Interviewer: What is the target, and where does the antibody meet it?

Designer: It is an RNase H type-1 domain-containing protein. The site spans several strands, neighbouring helices and their loops. Every structure here is computed, and every verdict on binding comes from prediction rather than measurement.

Interviewer: The target sequence is MIKVYIDASTKGNPGPSGGGILIIHENKQEQLTVPLSDGSNHQAEFEVFLKTLEILKEKGWVNETILCYSDSKVLVSTIDKNHTNNESFSSLLYEIQQLLAQFHLLILQWIPESKNKGADNLARQALQKQLNP

The starting Fv, with heavy chain (HC) and light chain (LC) each numbered sequentially, is VH: EVQLVESGGGLIQPGGSLRLSCAASGFNIGFQHISWVRQAPGKGLEWVSVILAGDKTYYADSVKGRFTISRDNSKNTLYLQMSSLRAEDTAVYYCARLAVAGSGYWGQGTMVTVSS VL: DIQMTQSPFTLSASVGDRVTITCRASQSISDFLNWYQQKPGKAPKLLIYAAGFLGSGVPSRFSGSESGTDFTLTISSLQPEDFATYYCQQLYSTPWTFGQGTKVEIK

A model of the two together, with the target as the first chain:
Amino acid sequence: MIKVYIDASTKGNPGPSGGGILIIHENKQEQLTVPLSDGSNHQAEFEVFLKTLEILKEKGWVNETILCYSDSKVLVSTIDKNHTNNESFSSLLYEIQQLLAQFHLLILQWIPESKNKGADNLARQALQKQLNP
Amino acid sequence: EVQLVESGGGLIQPGGSLRLSCAASGFNIGFQHISWVRQAPGKGLEWVSVILAGDKTYYADSVKGRFTISRDNSKNTLYLQMSSLRAEDTAVYYCARLAVAGSGYWGQGTMVTVSS
Amino acid sequence: DIQMTQSPFTLSASVGDRVTITCRASQSISDFLNWYQQKPGKAPKLLIYAAGFLGSGVPSRFSGSESGTDFTLTISSLQPEDFATYYCQQLYSTPWTFGQGTKVEIK
């Protein structure tokens, strides 16, 4: 069983962005920082989720039961409704859908920001790497 | 607003077939984990079947081989095809979506009565 | 298959009481547990997801906790609208089994 916490951090809106990914697998933590494209803070949340799915697939975990946590209501509600009227998210949603279909069981759940401090800290570290290469 | 509306229930004789529908609105049914759950009169909840985001399907042992879950994205509708019905299949049938954003969505249910 | 053993089956309580309902999973299910409330003639309503998070619009008097394979639903101060049947459900592995239910009745 796998738990994943994700968050993104953006300087400005739009602006440089970094992603934080905290993976808990068999009681072991993996802490990842990932670069994200410049964009809005909402676009950054979608991109970190997409990169998370890519990383989980690369690790060979598509057949696992996975619970993924995000504090982005826009991301979670868009995945939940499987629809967006916002053209800036539509290509990201399509890519996410193609990856989600490859997973046995992955559930994306919303959590309050106060419960996502680990991923938030990693996202801020990732942003600093973007700002100070 | 998210809604799930079941239909197609009724009285059927043992050995008969029936198709239940669950019309979804307020979200697109594709790439969702959606279940059928039933409740016999005066009894608890029993999970029946699920179609997962990748279109894999799973069934309770009590219905495996007799029931088929499917969805039609163009109609935004989930189905449960039931065959070889037995008296113990008598229940209210709900469609239910897993809570993803802290909201769980259940339909109002449709009654299936299997009796000679 | 994962069995969910719910207790008690019936509980009598008064308005204002603290009520505790327990579910035990037959194996580890991580946070993959939901709690539901059902009133007679109505569909179930989500109360708690991922073992401890409140569903949308659910009053803060409801809370969920876990210890190993034991999961607890607590109502801190029972209200008249809380007399209902409560179910747990695991979502870790199919079949996504429910507990047998706990009916909370007026004392």
């Amino acid at each position: 069983m796998i738990k994943v916490y994700i968050d993104a951090s953006t300087k400005g809106n739009p602006g440089p962005s970094g992603g934080g990914i905290l993976i808990i697998h068999e009681n072991k933590q993996e802490q990842l920082t990932v670069p994200l494209s410049d964009g809005s803070n909402h676009q950054a949340e979608f991109e970190v989720f997409l990169k998370t799915l890519e990383i989980l697939k690369e690790k060979g975990w598509v057949n696992e039961t996975i619970l993924c946590y995000s504090d982005s209501k826009v991301l979670v509600s868009t995945i939940d409704k499987n629809h967006t009227n916002n053209e800036s998210f539509s290509s990201l949603l399509y890519e996410i859908q193609q990856l989600l279909a490859q997973f046995h069981l992955l559930i994306l759940q919303w959590i309050p920001e106060s419960k996502n401090k680990g991923a938030d800290n990693l996202a801020r570290q990732a942003l600093q790497k973007q700002l100070n290469p | 607003e998210v809604q799930l509306v079941e239909s197609g229930g009724g009285l059927i004789q043992p050995g008969g077939s029936l198709r239940l529908s669950c019309a979804a609105s307020g979200f697109n049914i594709g790439f969702q984990h959606i279940s059928w759950v039933r409740q016999a009169p005066g009894k608890g909840l029993e999970w029946v079947s699920v179609i997962l985001a990748g279109d894999k399907t799973y069934y309770a042992d009590s219905v495996k081989g007799r029931f088929t879950i499917s969805r039609d994205n163009s109609k935004n509708t989930l189905y449960l095809q039931m065959s070889s019905l037995r008296a113990e299949d008598t229940a209210v049938y709900y469609c239910a979506r897993l809570a993803v954003a802290g909201s769980g969505y259940w339909g109002q249910g449709t009654m299936v009565t299997v009796s000679s | 298959d994962i069995q969910m053993t719910q207790s008690p089956f019936t509980l009598s309580a008064s308005v204002g009481d603290r009520v505790t309902i327990t579910c035990r999973a037959s194996q580890s299910i991580s946070d993959f547990l939901n709690w539901y409330q059902q009133k007679p003639g109505k569909a179930p309503k989500l109360l708690i997801y991922a073992a401890g998070f409140l569903g949308s619009g659910v009053p803060s008097r409801f809370s969920g906790s876990e210890s190993g394979t034991d999961f607890t639903l607590t109502i801190s101060s029972l209200q008249p609208e809380d007399f209902a049947t409560y179910y747990c459900q695991q979502l870790y592995s199919t079949p996504w089994t429910f507990g047998q239910g706990t009916k909370v009745e007026i004392k």

Is binding impaired by LC F32S?

Designer: Yes, severely, in the prediction. LC Phe32, in CDR-L1, rests against target Thr65, Ile66, Leu67 and Ile107. With serine, no reliable complex emerges, probably because a small polar group cannot cover this largely hydrophobic patch.

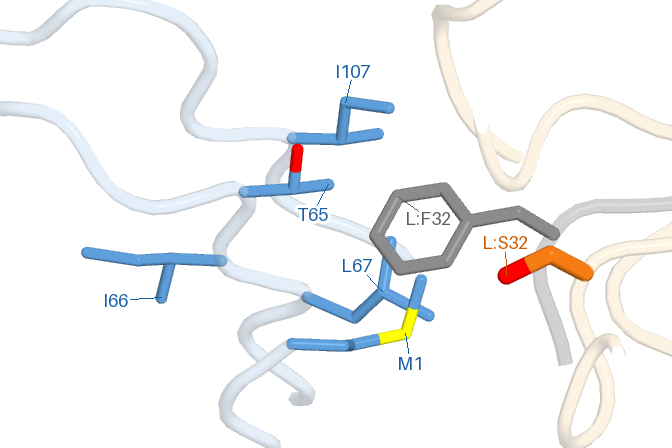
LC F32S beside target Thr65, Ile66, Leu67 and Ile107, with the old side chain gray, the new one orange and the target blue. Here and below, any dashes link polar atoms that lie close in one sampled model; the text goes by what most predictions agree on, which may be fewer bonds.

Interviewer: Evaluate the effect of LC T94A on affinity.

Designer: Predicted affinity decreases sharply, and the binding arrangement becomes uncertain. LC Thr94, in CDR-L3, has no consistent target contact, so contacts don't explain this.

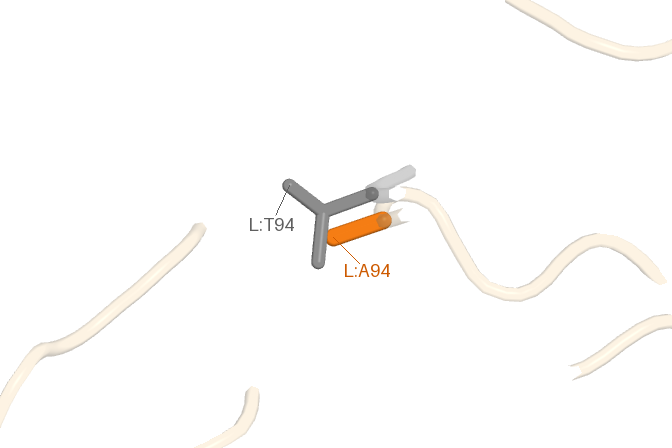
LC T94A, with no target residue near enough to draw.

Interviewer: Is the HC A99M candidate a better binder than the current lead?

Designer: No, it's predicted to be poorer. In CDR-H3, the backbone of HC Ala99 hydrogen-bonds to target Gln109. Methionine instead leans on target Leu105 and Ile107, and that bond passes to HC Val100. Meanwhile LC Phe32, Ala50 and Tyr92 each lose some packing, suggesting that the added bulk shifts the antibody.

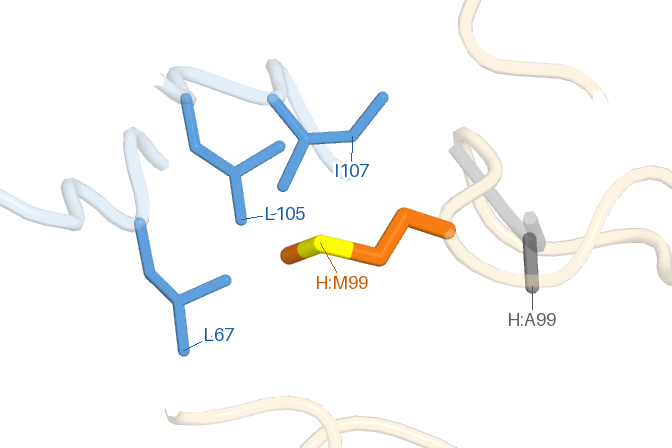
HC A99M near target Leu67, Leu105 and Ile107, with the old binder overlaid on the new pose.

Interviewer: Does LC W96H impair binding?

Designer: Yes, it's predicted to be badly impaired. LC Trp96, in CDR-L3, lies against target Leu105, whereas histidine yields no dependable pose. Its smaller, more polar ring probably covers the leucine poorly.

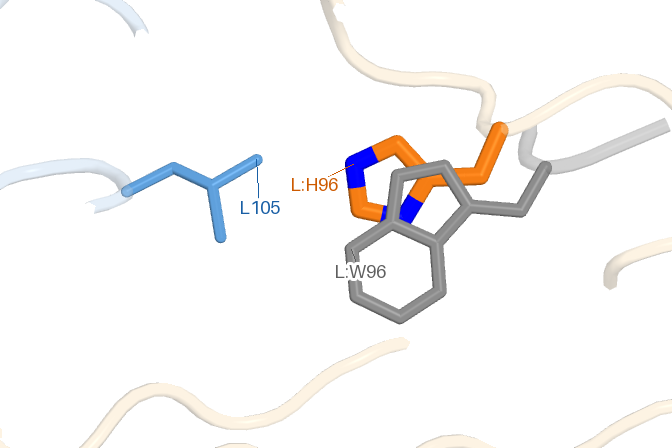
LC W96H beside target Leu105.

Interviewer: What does HC A99H do to affinity?

Designer: Computed affinity falls steeply. Alanine's backbone bond to target Gln109 has no counterpart to inspect, as the complex can't be placed with confidence. Together with methionine, this suggests little room for large side chains here.

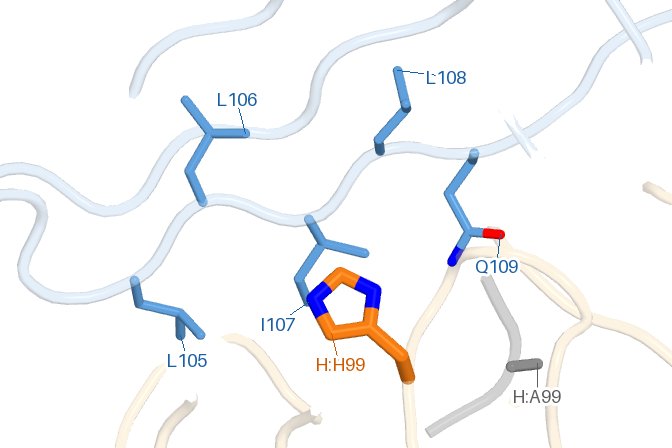
HC A99H overlaid on the earlier pose, beside target Leu105 through Gln109.

Interviewer: Would LC Y92L make a better binder?

Designer: Yes, it's modelled as better and becomes the current lead. At this CDR-L3 position, both tyrosine and leucine nestle against target Met1 and Thr65, with a backbone hydrogen bond to Thr65. The unchanged contacts don't explain the gain, though the aromatic ring appears unnecessary.

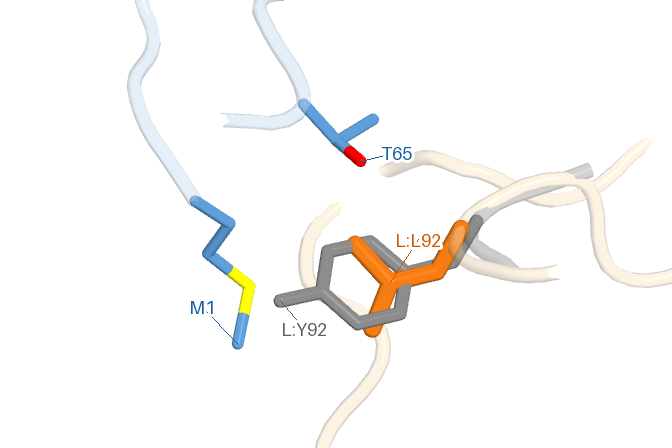
LC Y92L beside target Met1 and Thr65.

Interviewer: Is binding impaired by HC F31L + LC Y49H?

Designer: Yes, the prediction has it impaired. In CDR-H1, leucine retains phenylalanine's contacts with target Asn82, Gln97 and Ala101. LC Tyr49, in the framework, presses on target Gln109 and hydrogen-bonds to the target Trp110 backbone; histidine offers only a hydrogen bond to Gln109. That loss is a plausible cause, but neither replacement is isolated.

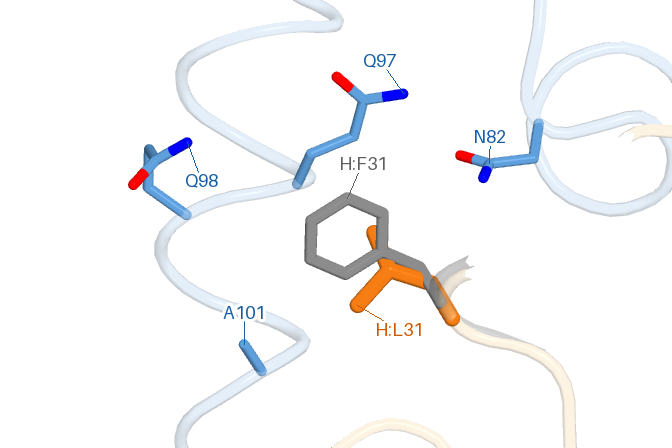
HC F31L near target Asn82, Gln97, Gln98 and Ala101.

Interviewer: Evaluate the effect of LC S30W.

Designer: Expected affinity drops greatly. LC Ser30, in CDR-L1, touches target Met1, and tryptophan extends to target Lys3 as well. The ring may crowd that lysine, the salt-bridge partner of LC Asp31, although the contacts don't establish this.

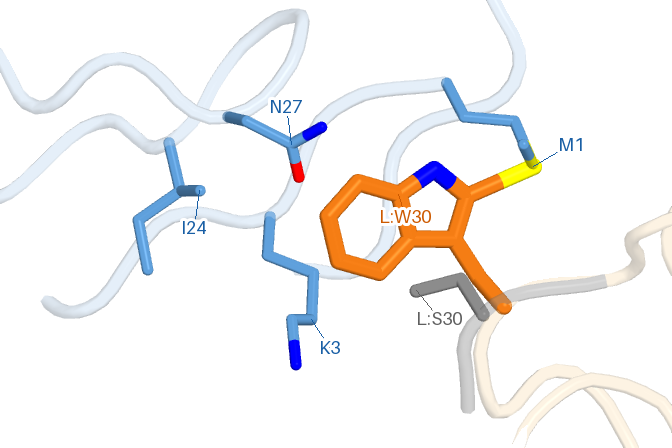
LC S30W near target Met1, Lys3, Ile24 and Asn27.

Interviewer: Is HC F31T + HC Y58N better than the current lead?

Designer: No, it's predicted to be far poorer, with no trustworthy pose. The pair removes the ring lying on target Asn82, Gln97 and Ala101, along with the CDR-H2 tyrosine that packs against and hydrogen-bonds to target His104. Smaller polar residues probably leave those surfaces uncovered, but either replacement could be responsible.

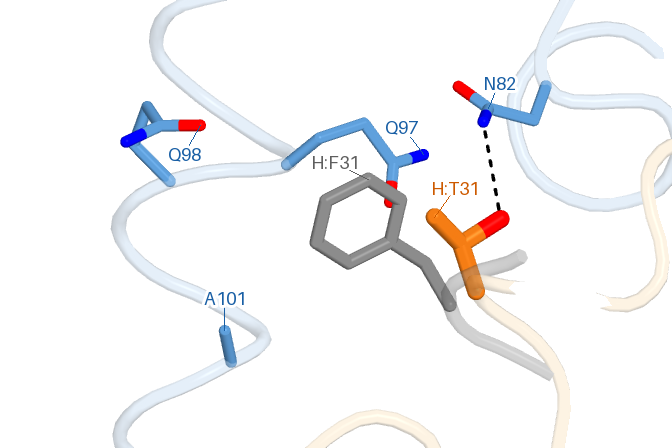
HC F31T near target Asn82, Gln97, Gln98 and Ala101.

Interviewer: Does binding suffer with HC G54L?

Designer: Yes, heavily, according to the model. HC Gly54, in CDR-H2, only grazes target Ala101. Leucine meets target Ala101, Gln102 and Phe103, but target His104 loses its packing with HC Leu52 and its hydrogen bond with HC Tyr58. The new side chain seems to wedge the loop away.

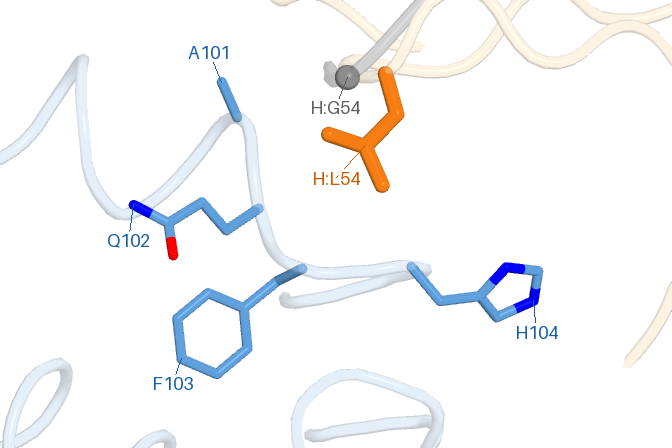
HC G54L beside target Ala101 through His104.

Interviewer: How does HC A101P affect affinity?

Designer: It has no discernible predicted effect, so it isn't kept. This CDR-H3 alanine brushes target Val76, Gln109 and Trp110, while proline sits more firmly on target Val76, Asp80 and Gln109. HC Val100 gains a backbone bond to Gln109 but comes off Asp80, so gains and losses may cancel.

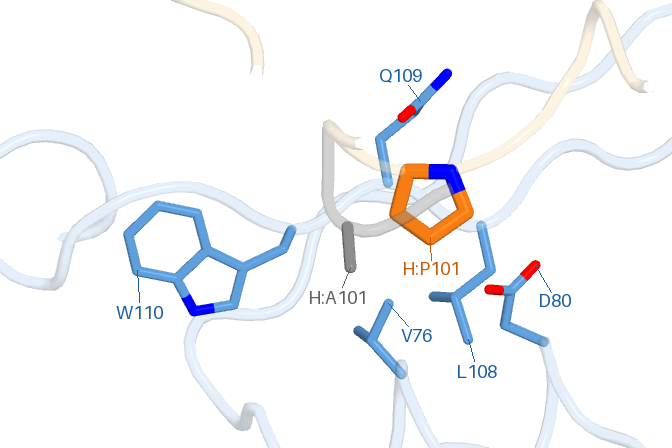
HC A101P among target Val76, Asp80, Leu108, Gln109 and Trp110.

Interviewer: Is the HC L52S + HC V100K candidate a better binder?

Designer: No, it's computed to be much poorer. In CDR-H2, serine swaps leucine's packing on target His104 for a hydrogen bond to its backbone. In CDR-H3, lysine lies against target Asp80 as valine does, without forming a salt bridge. The light chain gains contacts with target Lys3 but loses packing on target Ile66 and Gln109. This rearrangement can't be assigned to either replacement alone.

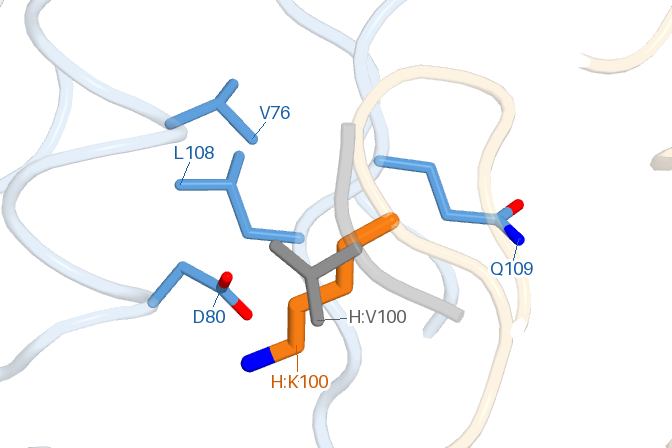
HC V100K near target Val76, Asp80, Leu108 and Gln109.

Interviewer: Is binding impaired by HC V100S?

Designer: Not at all; it's predicted to be enhanced, and the current lead now carries it alongside LC Y92L. Valine presses on target Asp80, whereas serine just skims target Asp80 and Gln109. A small polar side chain may suit these polar neighbours better than a branched hydrophobic one.

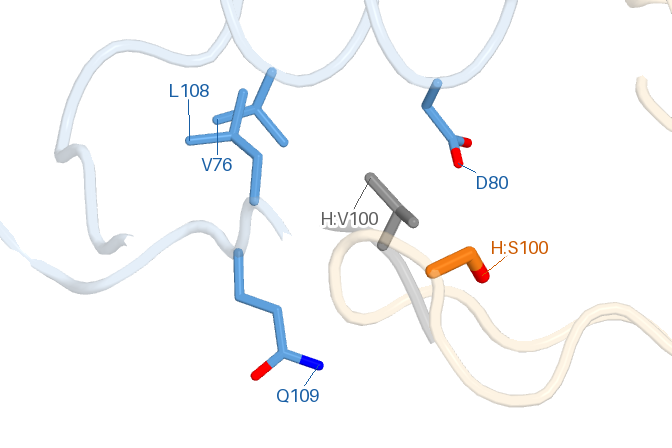
HC V100S near target Val76, Asp80, Leu108 and Gln109.

Interviewer: Evaluate the effect of HC R97Y.

Designer: Modelled affinity decreases. HC Arg97, in CDR-H3, forms a salt bridge with target Asp80 and hydrogen-bonds to its backbone. Tyrosine still hydrogen-bonds to that residue but has no charge, and HC Phe27 slips off target Lys81. New contacts from HC Phe31 and Ser100 apparently cannot compensate.

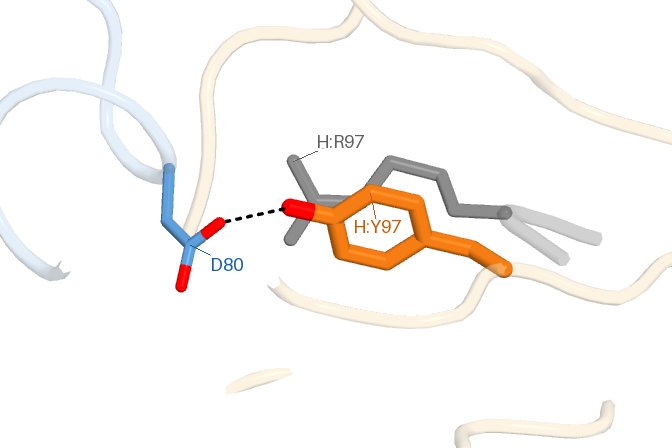
HC R97Y beside target Asp80.

Interviewer: Is HC A101G + LC L91F better than the current lead?

Designer: Yes, it's the better binder in the prediction, and both replacements stay. Alanine makes only glancing contacts around target Asp80, while glycine hydrogen-bonds to it through the backbone, perhaps helped by its flexibility. In CDR-L3, leucine scarcely reaches target Thr65 and Leu105, whereas phenylalanine settles on hydrophobic target Ile107. Either or both could supply the gain.

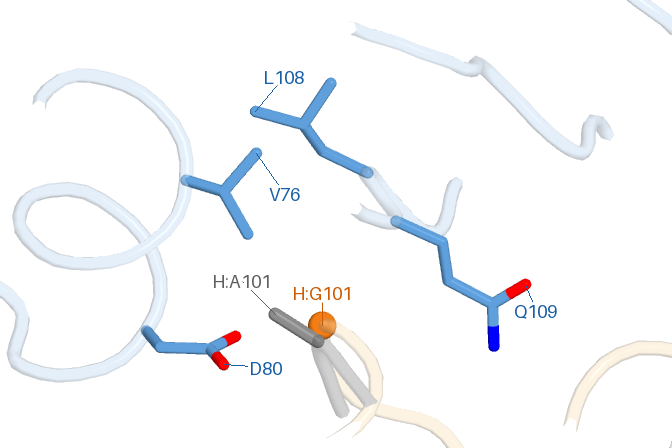
HC A101G near target Val76, Asp80, Leu108 and Gln109.

Interviewer: Which design comes out best overall?

Designer: The one with HC V100S + HC A101G + LC L91F + LC Y92L. It is predicted to bind far better than the start, with a confidently modelled interface.

Its sequence is VH: EVQLVESGGGLIQPGGSLRLSCAASGFNIGFQHISWVRQAPGKGLEWVSVILAGDKTYYADSVKGRFTISRDNSKNTLYLQMSSLRAEDTAVYYCARLASGGSGYWGQGTMVTVSS VL: DIQMTQSPFTLSASVGDRVTITCRASQSISDFLNWYQQKPGKAPKLLIYAAGFLGSGVPSRFSGSESGTDFTLTISSLQPEDFATYYCQQFLSTPWTFGQGTKVEIK

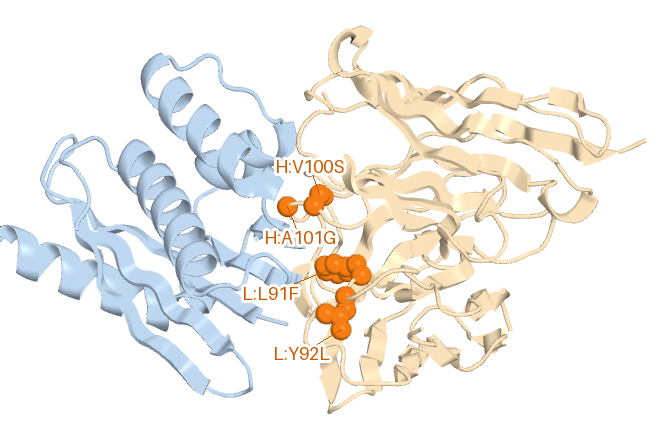
The final complex, with the target pale blue, the binder pale orange and changed side chains as orange spheres.

Interviewer: What does this target want from a binder?

Designer: The predictions favor hydrophobic cover over its strands: LC Phe32 on target Thr65 through Leu67, LC Trp96 on target Leu105 and leucine at LC position 92 by target Met1 and Thr65. LC Phe91 on target Ile107 may help too.

Around target Asp80, they favor positively charged HC Arg97 and small neighbours: alanine at HC 99, serine at HC 100 and possibly glycine at HC 101. The best model also retains LC Asp31 pairing with target Lys3, LC Tyr49 on target Gln109, HC Leu52 and Tyr58 on target His104, and CDR-H1 hydrogen bonds along target Ile79 through Asn82.

They argue against small or polar substitutes for LC Phe32 and Trp96, alanine in place of LC Thr94, and bulk at HC 54, HC 99 or LC 30, where extra contact accompanies weaker predicted binding or the pose is lost.